# Tuning a nanobody against Cas2

The target is the CRISPR-associated endoribonuclease Cas2 from the TACK group.

Target sequence: MQYILVYDVSEDDVRNKLRRLLEDYGAKRIQYSAFTAELEEPQLMEIMQKAERLLRGVNGSLIAIPVCSKDESKRISIGRRMEETTVF

Starting nanobody, numbered sequentially along the chain: EVQLVESGGGLVQAGGSLRLFCAASGFTVSSYFMAWLRQAPGKRREWVALITPGGRTIYADSVKDRFTISRDNAKNTVSLQMNSLKPEDTAIYFCARLERLINWLWGQGTQVTVSS

Backbone model:
Amino acid sequence: MQYILVYDVSEDDVRNKLRRLLEDYGAKRIQYSAFTAELEEPQLMEIMQKAERLLRGVNGSLIAIPVCSKDESKRISIGRRMEETTVF
Amino acid sequence: EVQLVESGGGLVQAGGSLRLFCAASGFTVSSYFMAWLRQAPGKRREWVALITPGGRTIYADSVKDRFTISRDNAKNTVSLQMNSLKPEDTAIYFCARLERLINWLWGQGTQVTVSS
Repeated sequence: MQYILVYDVSEDDVRNKLRRLLEDYGAKRIQYSAFTAELEEPQLMEIMQKAERLLRGVNGSLIAIPVCSKDESKRISIGRRMEETTVF
Repeated sequence: EVQLVESGGGLVQAGGSLRLFCAASGFTVSSYFMAWLRQAPGKRREWVALITPGGRTIYADSVKDRFTISRDNAKNTVSLQMNSLKPEDTAIYFCARLERLINWLWGQGTQVTVSS
């Protein structure tokens, strides 16, 4: 499945480690702090787990946006909703 | 209550411009990745533009150099300035608060129709 991977990290050293992490999984840069990658779900989960460890104790985050699937969006309530969170 | 309400959609001629607004309540827009997505009839939803908490902007290739995402922290809003509009830009536009997981919050959407 195709993903856009976007990060926002202040510290240069951590940002460089995240970039290298994404490149190790075959991600290609499309814009500053934005990458595209063809990933299976296990690979995406590995990336997110490794990124969590890199981001521990720093101000930053990484998100993944699915872009090539009819089922890419999860069902969410429009308007009022209770927040739902899944722990990695 | 956490809400996103989109506005500013309408009918516009090709080559024209339109500015969309997204009003957020129950959270601070600058604390999240915020995005605009769109869905044309019979097509899959696609991302359009994104702004990071740090203020960096990222655009889909189809809208790069024509659309500008921005935010106004004082009004707690996100906007999308759309220039050089084409019929292919016709869609319902959704403002979204992005989460690490695919449990995104979005509003009801605002219709943009671009006539030839």

All structures and binding changes described here are computed predictions, not laboratory measurements.

## 1. What does R100S do in CDR3?

Predicted affinity stays about the same. The binder's Arg100 only grazes the target's Leu62 and Ile63, and the much shorter serine finds no lasting partner. As the nanobody shifts, its Leu101 meets target Ala64, while its Thr52 loses a hydrogen bond to Asp8 and its Trp104 leaves Pro66. The arginine seems to contribute little in this pose. The starting design remains the current lead.

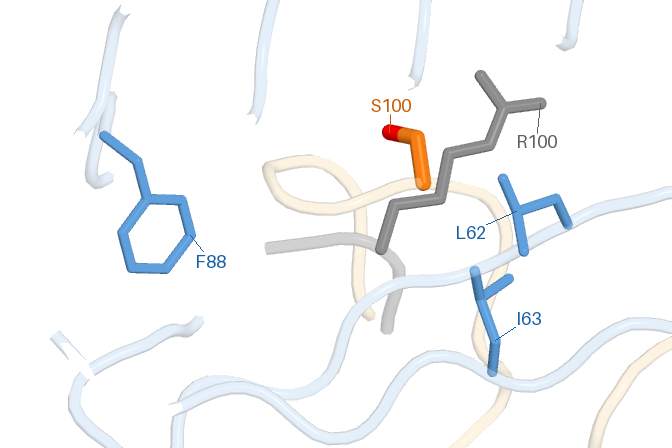
R100S near target Leu62, Ile63 and Phe88, with the old side chain gray, the new one orange and target residues blue. Each close-up shows one of several predicted models, with close polar atoms joined by dashes; a bond that most other predictions lack is treated as absent in the text.

## 2. How does I102L fare in the same loop?

Predicted binding is essentially unchanged, and the change is set aside. The binder's Ile102 rests against target Pro66, whereas leucine, equally hydrophobic but branched differently, makes no consistent contact. The binder's Thr52 and Trp104 again let go of Asp8 and Pro66. Touching Pro66 appears to be dispensable here.

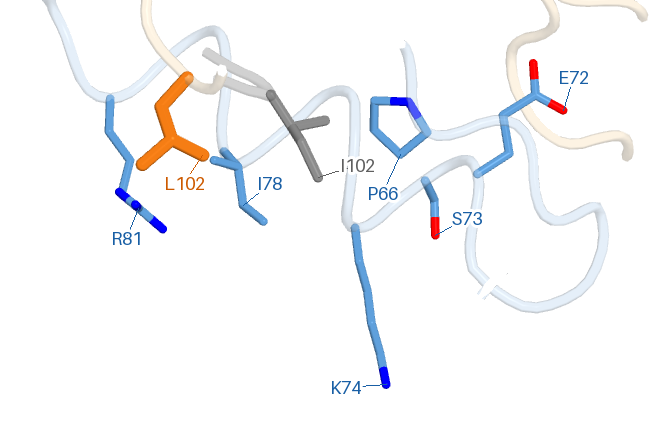
I102L with target Pro66, Ile78 and Arg81.

## 3. What happens with T52R and N103H together?

The pair is predicted to diminish binding and is dropped. In CDR2, Thr52 lies against target Asp8 and hydrogen-bonds to it, while Asn103 in CDR3 only brushes Ile76, Arg81, Glu84 and Thr85. The variant has no reliable modelled pose. Arginine may be too long for the threonine's place despite its complementary charge, but the effects of the two changes cannot be separated.

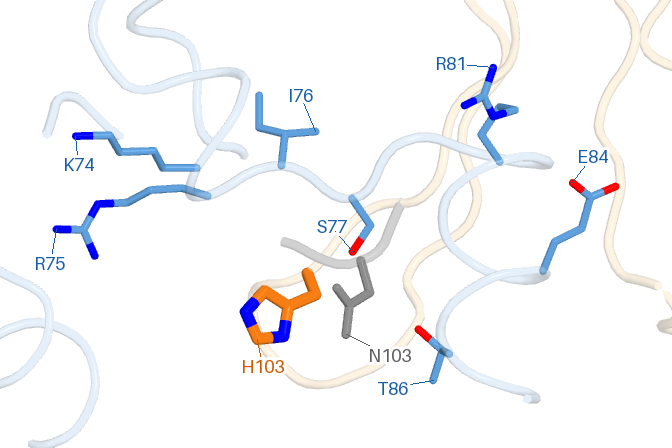
N103H with target Ile76, Arg81 and Glu84.

## 4. What comes of F33W in CDR1?

Predicted affinity falls, so phenylalanine stays. The binder's Phe33 sits on the target's strands, against Val6, Tyr7, Asp8 and Ile63. With tryptophan, the nanobody cannot be placed with confidence. A plausible reading is that the larger double ring does not fit this closely surrounded spot.

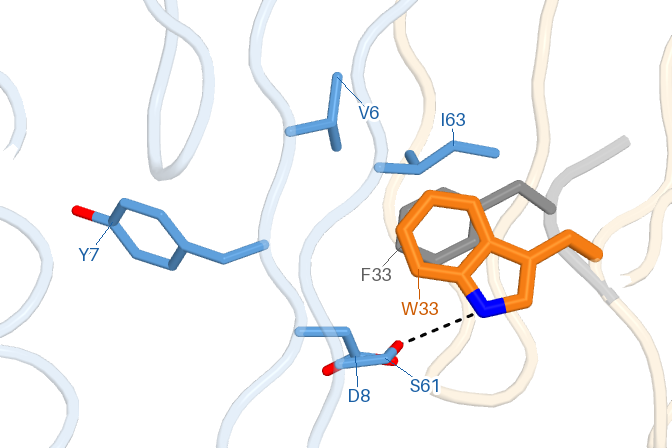
F33W with target Val6, Tyr7, Asp8 and Ile63.

## 5. What effect does L98Y have in CDR3?

Predicted affinity holds level, and the current lead stands. The binder's Leu98 covers the target's hydrophobic Ile63 and Ile65, while tyrosine keeps only Ile63. In the shifted pose, the binder's Leu50 reaches both isoleucines and its Trp104 trades Pro66 for Ile63. These neighbors may make up for what the tyrosine gives away.

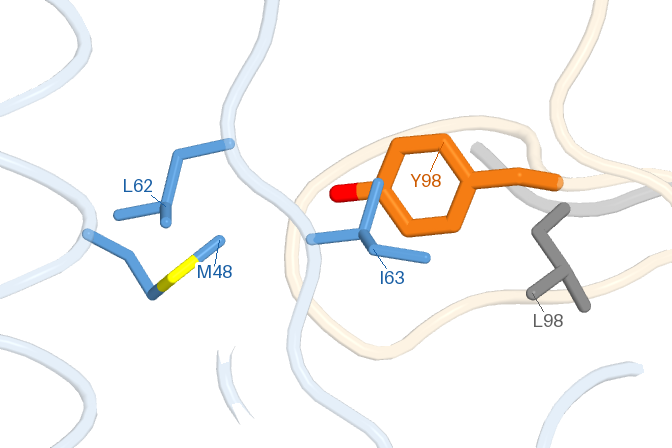
L98Y with target Met48, Leu62 and Ile63, the old binder laid onto the new pose.

## 6. How do F33A and L105K fare as a pair?

The variant is predicted to bind about as well as the current lead and is not kept. In CDR1, Ala33 retains only target Ile63 from the phenylalanine's footprint. In CDR3, Lys105 lies against target Thr85, where leucine merely skimmed Ile76, Ser77 and Gly79. The nanobody resettles, bringing its Leu50 onto Ile63 and Ile65 and its Thr52 onto Ile63, while its Trp104 leaves Pro66. Repacking may cover for the missing ring, though the lysine could also be compensating.

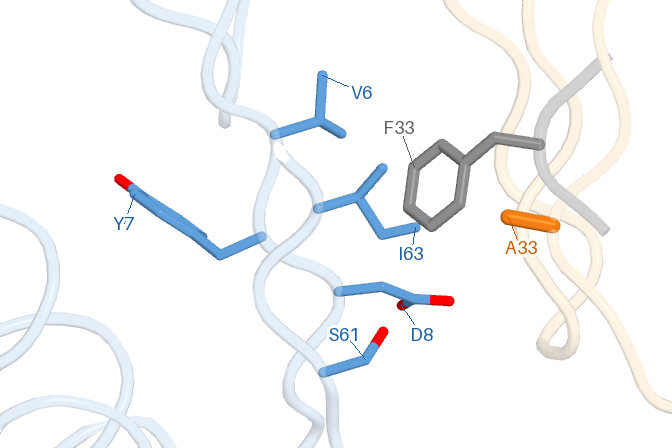
F33A with target Val6, Tyr7, Asp8 and Ile63.

## 7. What follows from G54E with N103Y?

This combination is predicted to bind worse and is discarded. The backbone of Gly54 in CDR2 hydrogen-bonds to target Asp8, while the binder's Asn103 is only loosely engaged. No dependable pose emerges for the variant. Glutamate would put a negative charge beside Asp8, which suggests repulsion, but the bulky tyrosine could also be responsible.

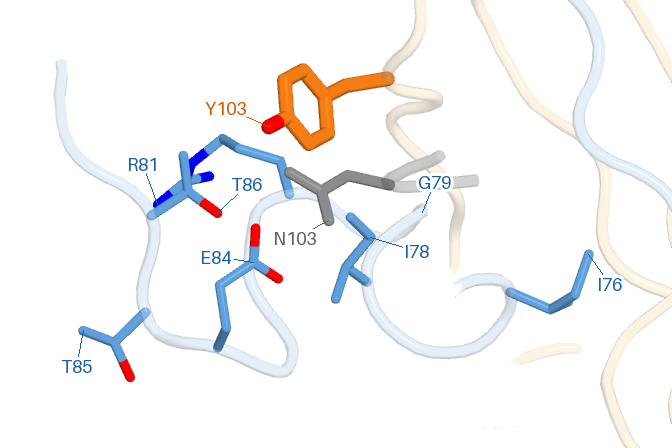
N103Y with target Ile76, Arg81, Glu84 and Thr85.

## 8. What does I102P do to CDR3?

Predicted affinity hardly moves, so the change is left out. Proline, which restricts the backbone, gives up the isoleucine's contact with target Pro66 and only brushes Glu83. The pose shifts, taking the binder's Phe33 off Asp8 and its Trp104 off Pro66. As with leucine, position 102 seems not to depend on its original contact.

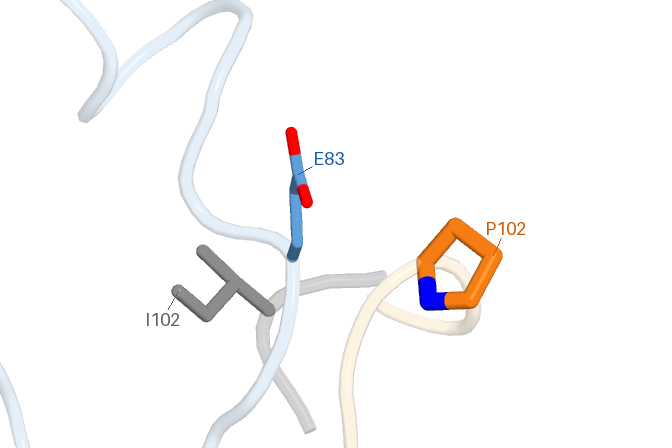
I102P with target Glu83, the old binder laid onto the new pose.

## 9. How does G54S play out in CDR2?

Predicted affinity rises, and this design becomes the current lead. The binder's Ser54 keeps glycine's backbone hydrogen bond to target Asp8 and also bonds to it through the side chain, with some shift in pose. A small, uncharged hydroxyl is a natural partner for a carboxylate, and this added bond probably explains the gain.

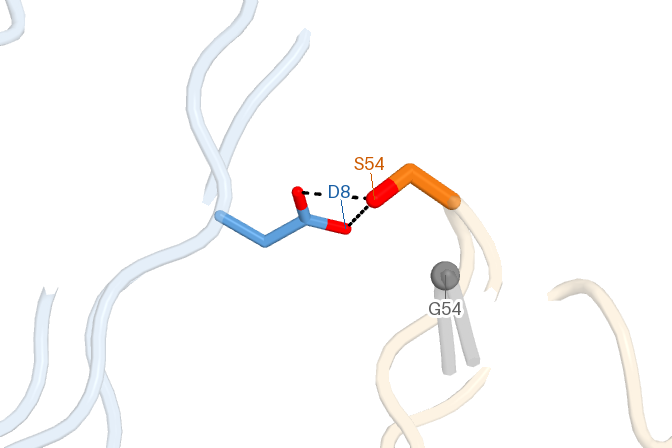
G54S with target Asp8.

## 10. What is the effect of I102N?

The change is predicted to boost binding and joins G54S in the current lead. Before it, the binder's Ile102 has come to lie against the target's loop residues Ile78 and Gly79. Asparagine leaves them and only grazes Thr85 as the pose shifts. A polar side chain may suit a loosely engaged position better than the nonpolar ones tried, but the contacts do not explain the gain.

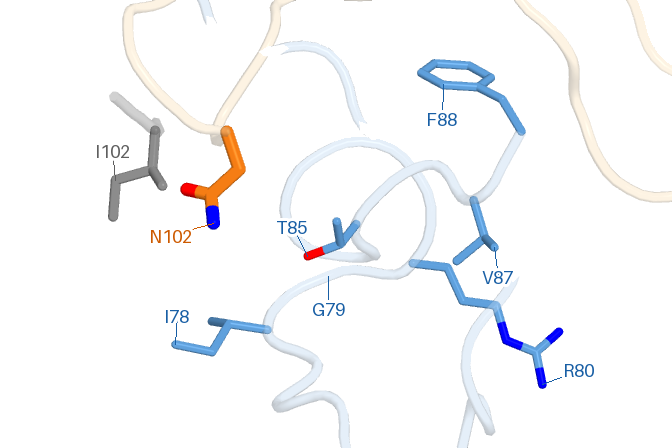
I102N with target Ile78, Gly79 and Thr85.

## 11. What do L50V and I58V do together in CDR2?

Predicted affinity increases sharply, and both changes enter the current lead. The binder's Leu50 pressed against target Val6, whereas Val50 only lightly touches Val6 and Ile65. Its Val58 keeps the isoleucine's contacts with Gln31 and Ala34 and exchanges Val6 for Ser33.

In the adjusted pose, the binder's Phe33 gains target Ser61, and its Trp104 and framework Trp106 both meet Ile78. Trimming these side chains while keeping them hydrophobic may let the nanobody seat better on the strands. Neither change is tried alone, so the credit belongs to the pair.

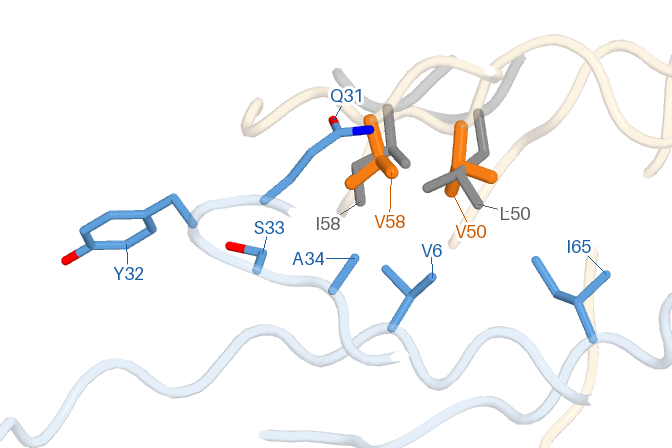
I58V and L50V with target Val6, Gln31, Ser33, Ala34 and Ile65.

## 12. How does L98I compare with the current lead?

Predicted affinity decreases, and leucine is retained. Isoleucine at this CDR3 position touches the same target residues, Ile63 and Ile65, but the pose shifts and the binder's Trp104 loses Ile78. The contacts say little about the cause. Branching next to the backbone, which neither leucine nor the tolerated tyrosine has, may sit awkwardly in this loop.

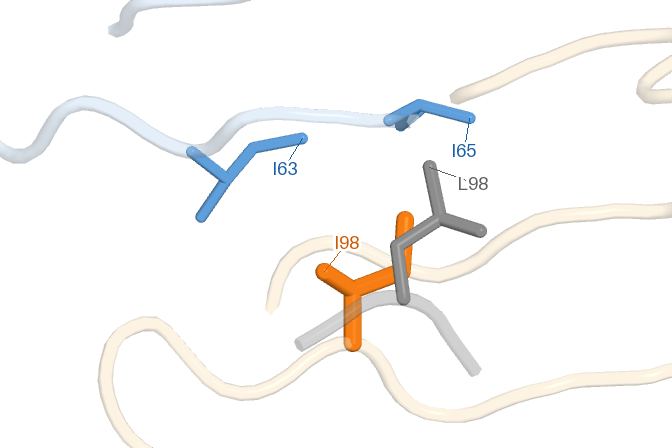
L98I with target Ile63 and Ile65.

## 13. What happens when T52R is paired with R100S?

The design is predicted to bind far worse and is rejected. The binder's Arg52 lies against target Val6 and Asp8 and hydrogen-bonds to the backbone of Tyr7 and Tyr32, but the threonine's bond to Asp8 is gone and the pose shifts. In the current lead, the binder's Arg100 rests on Met48 and forms a salt bridge with Glu52, both in a target helix. Serine only skims Met48, Leu62 and Ile63.

Either loss could account for the drop. R100S was neutral in round 1, but the arginine had no salt bridge then, so that result need not carry over.

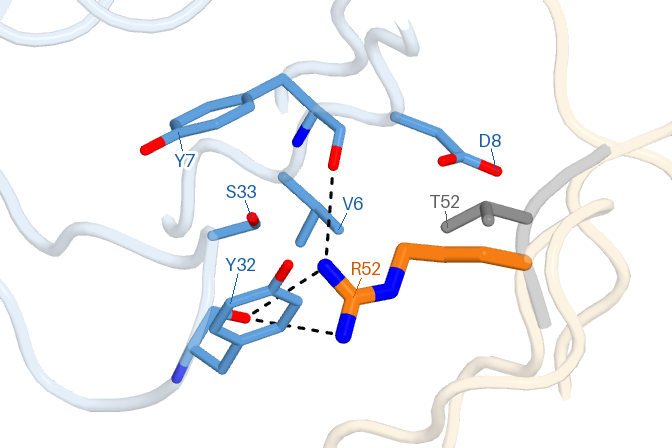
T52R with target Val6, Tyr7, Asp8 and Tyr32.

## 14. What comes of combining Y59F and N103V?

Predicted affinity falls, and neither change is kept. Phe59 in CDR2 preserves the tyrosine's backbone hydrogen bond to target Gln31, and position 103 in CDR3 has no lasting target contact as either asparagine or valine. The nanobody nevertheless shifts, and its Trp106 loses Ile78. Both changes remove polar groups and may act indirectly, but their own contacts offer no explanation.

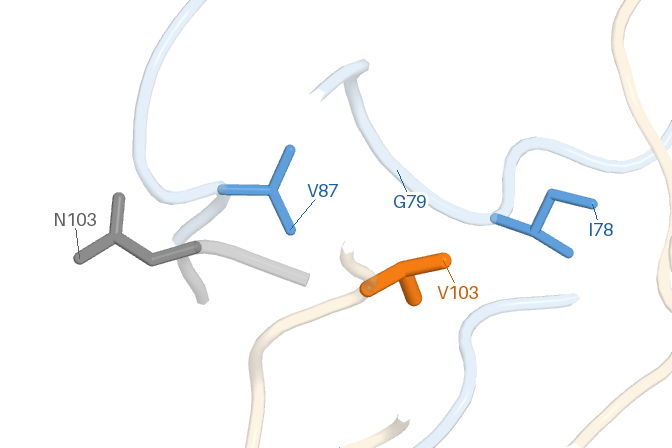
N103V with target Ile78, Gly79 and Val87, the old binder laid onto the new pose.

## 15. What does R56N do in CDR2?

Predicted binding is much the same, so arginine stays. The binder's Arg56 formed a salt bridge with target Asp8 in the starting design, but in the current lead it just leans on Tyr32. Asparagine keeps that contact and hydrogen-bonds to target Ser33, while the binder's Trp104 loses Pro66 and Ile78. The positive charge appears unnecessary in this pose.

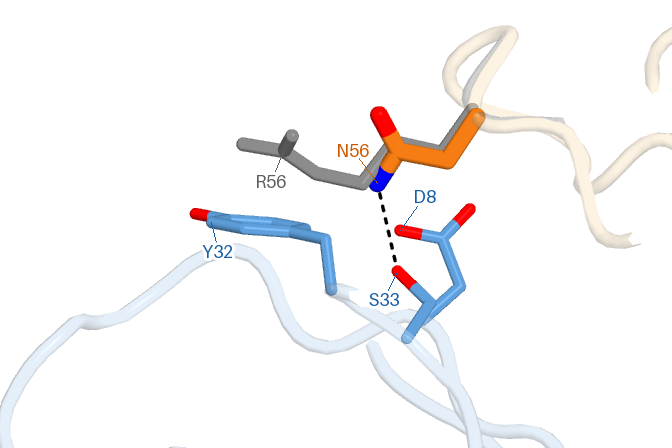
R56N with target Asp8, Tyr32 and Ser33.

## 16. How does L101Y fare in CDR3?

Predicted affinity is about level, and the current lead stands. The binder's Leu101 nestles against Met45 and Met48 on the target helix, whereas tyrosine only grazes Met45. Elsewhere, the binder's framework Trp47 gains Val67 and its Trp106 hydrogen-bonds to the backbone of Gly79, while its Trp104 leaves Pro66. These gains may offset the looser fit on the methionines.

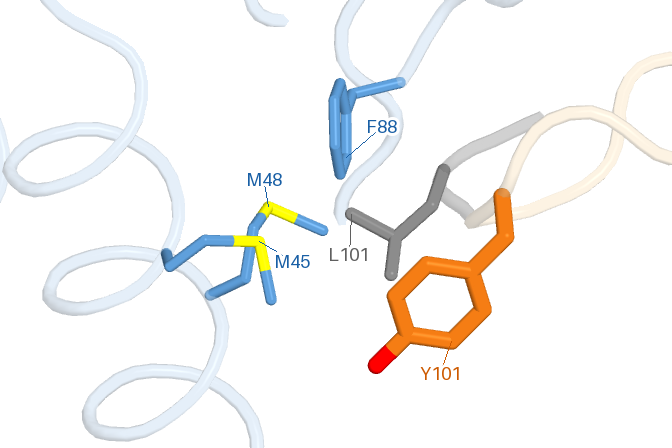
L101Y with target Met45, Met48 and Phe88.

## 17. What happens with L98I and L101Y together?

The pair is predicted to diminish binding and is set aside. The binder's Ile98 still touches target Ile63 and Ile65, and its Tyr101 lies against Met48 but not Met45. With the pose shifted, its Trp104 loses Pro66 and both Trp104 and Trp106 lose Ile78. Since L98I alone lowers predicted affinity and L101Y alone does not, the isoleucine is the likelier cause.

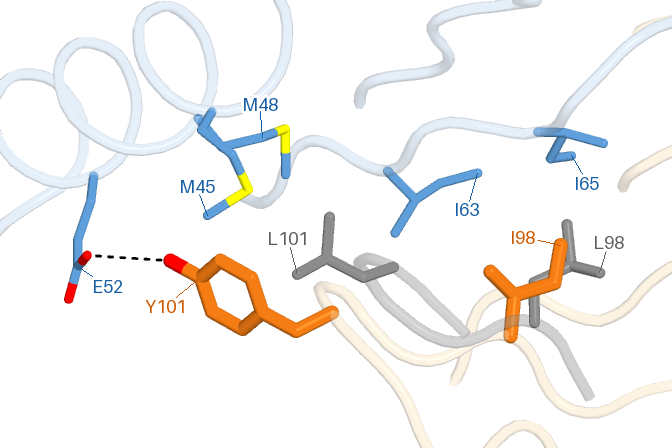
L101Y and L98I with target Met45, Met48, Ile63 and Ile65.

## 18. What is the effect of L101S?

Predicted affinity decreases, so leucine stays. Serine at this CDR3 position keeps neither of leucine's contacts with target Met45 and Met48, and the shifted binder's Trp104 and Trp106 both come off Ile78. With tyrosine tolerated, this suggests that the position needs a sizeable, largely nonpolar side chain.

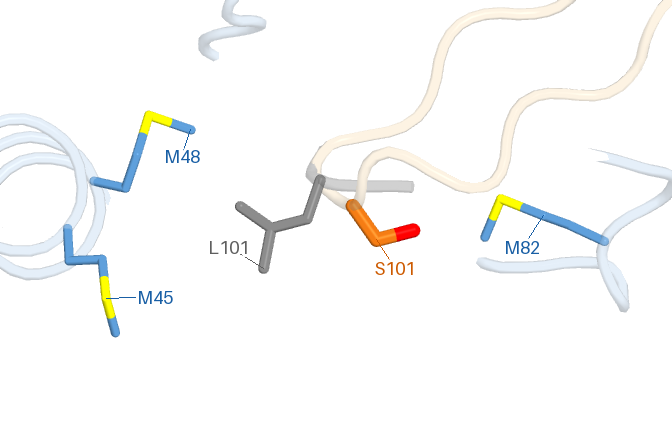
L101S with target Met45, Met48 and Met82.

## Which design comes out best?

The design from round 11, carrying L50V, G54S, I58V and I102N, is the best overall. It is predicted to bind far better than the starting nanobody, and its interface is modelled with confidence.

Final sequence: EVQLVESGGGLVQAGGSLRLFCAASGFTVSSYFMAWLRQAPGKRREWVAVITPSGRTVYADSVKDRFTISRDNAKNTVSLQMNSLKPEDTAIYFCARLERLNNWLWGQGTQVTVSS

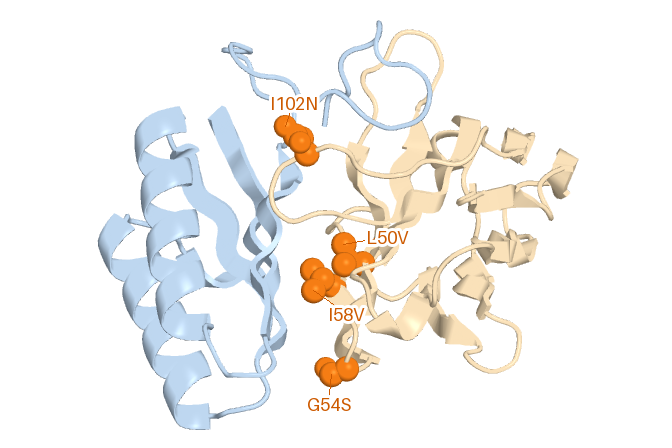
The whole final complex, with the target pale blue, the binder pale orange and the side chains that differ from the start as orange spheres.

## What does this target want from a binder?

Around target Asp8, the predictions favor small, uncharged hydrogen-bond partners: the binder's Thr52 and Ser54, with Pro53 alongside. Across the target's strands they favor hydrophobic side chains that do not crowd the surface. The binder's Phe33 covers Val6 and Ile63, Trp47 meets Ile4, and Leu98 spans Ile63 and Ile65. Valines at binder positions 50 and 58 together bring the largest predicted gain, and the backbone of neighboring Tyr59 bonds to target Gln31.

On the target helix, the favored design sets Leu101 against Met45 and Met48 and pairs Arg100 with Glu52. Its Trp104 and Trp106 cover target Ile78, and every variant in which Trp106 loses that contact is predicted to bind worse. Asparagine is favored at binder position 102, for unclear reasons, and position 56 can do without a charge.

The predictions argue against tryptophan at binder position 33, isoleucine at 98 and serine at 101. Arginine at 52, glutamate at 54, phenylalanine at 59 and replacements for Asn103 also call for caution, although each is seen only alongside another change.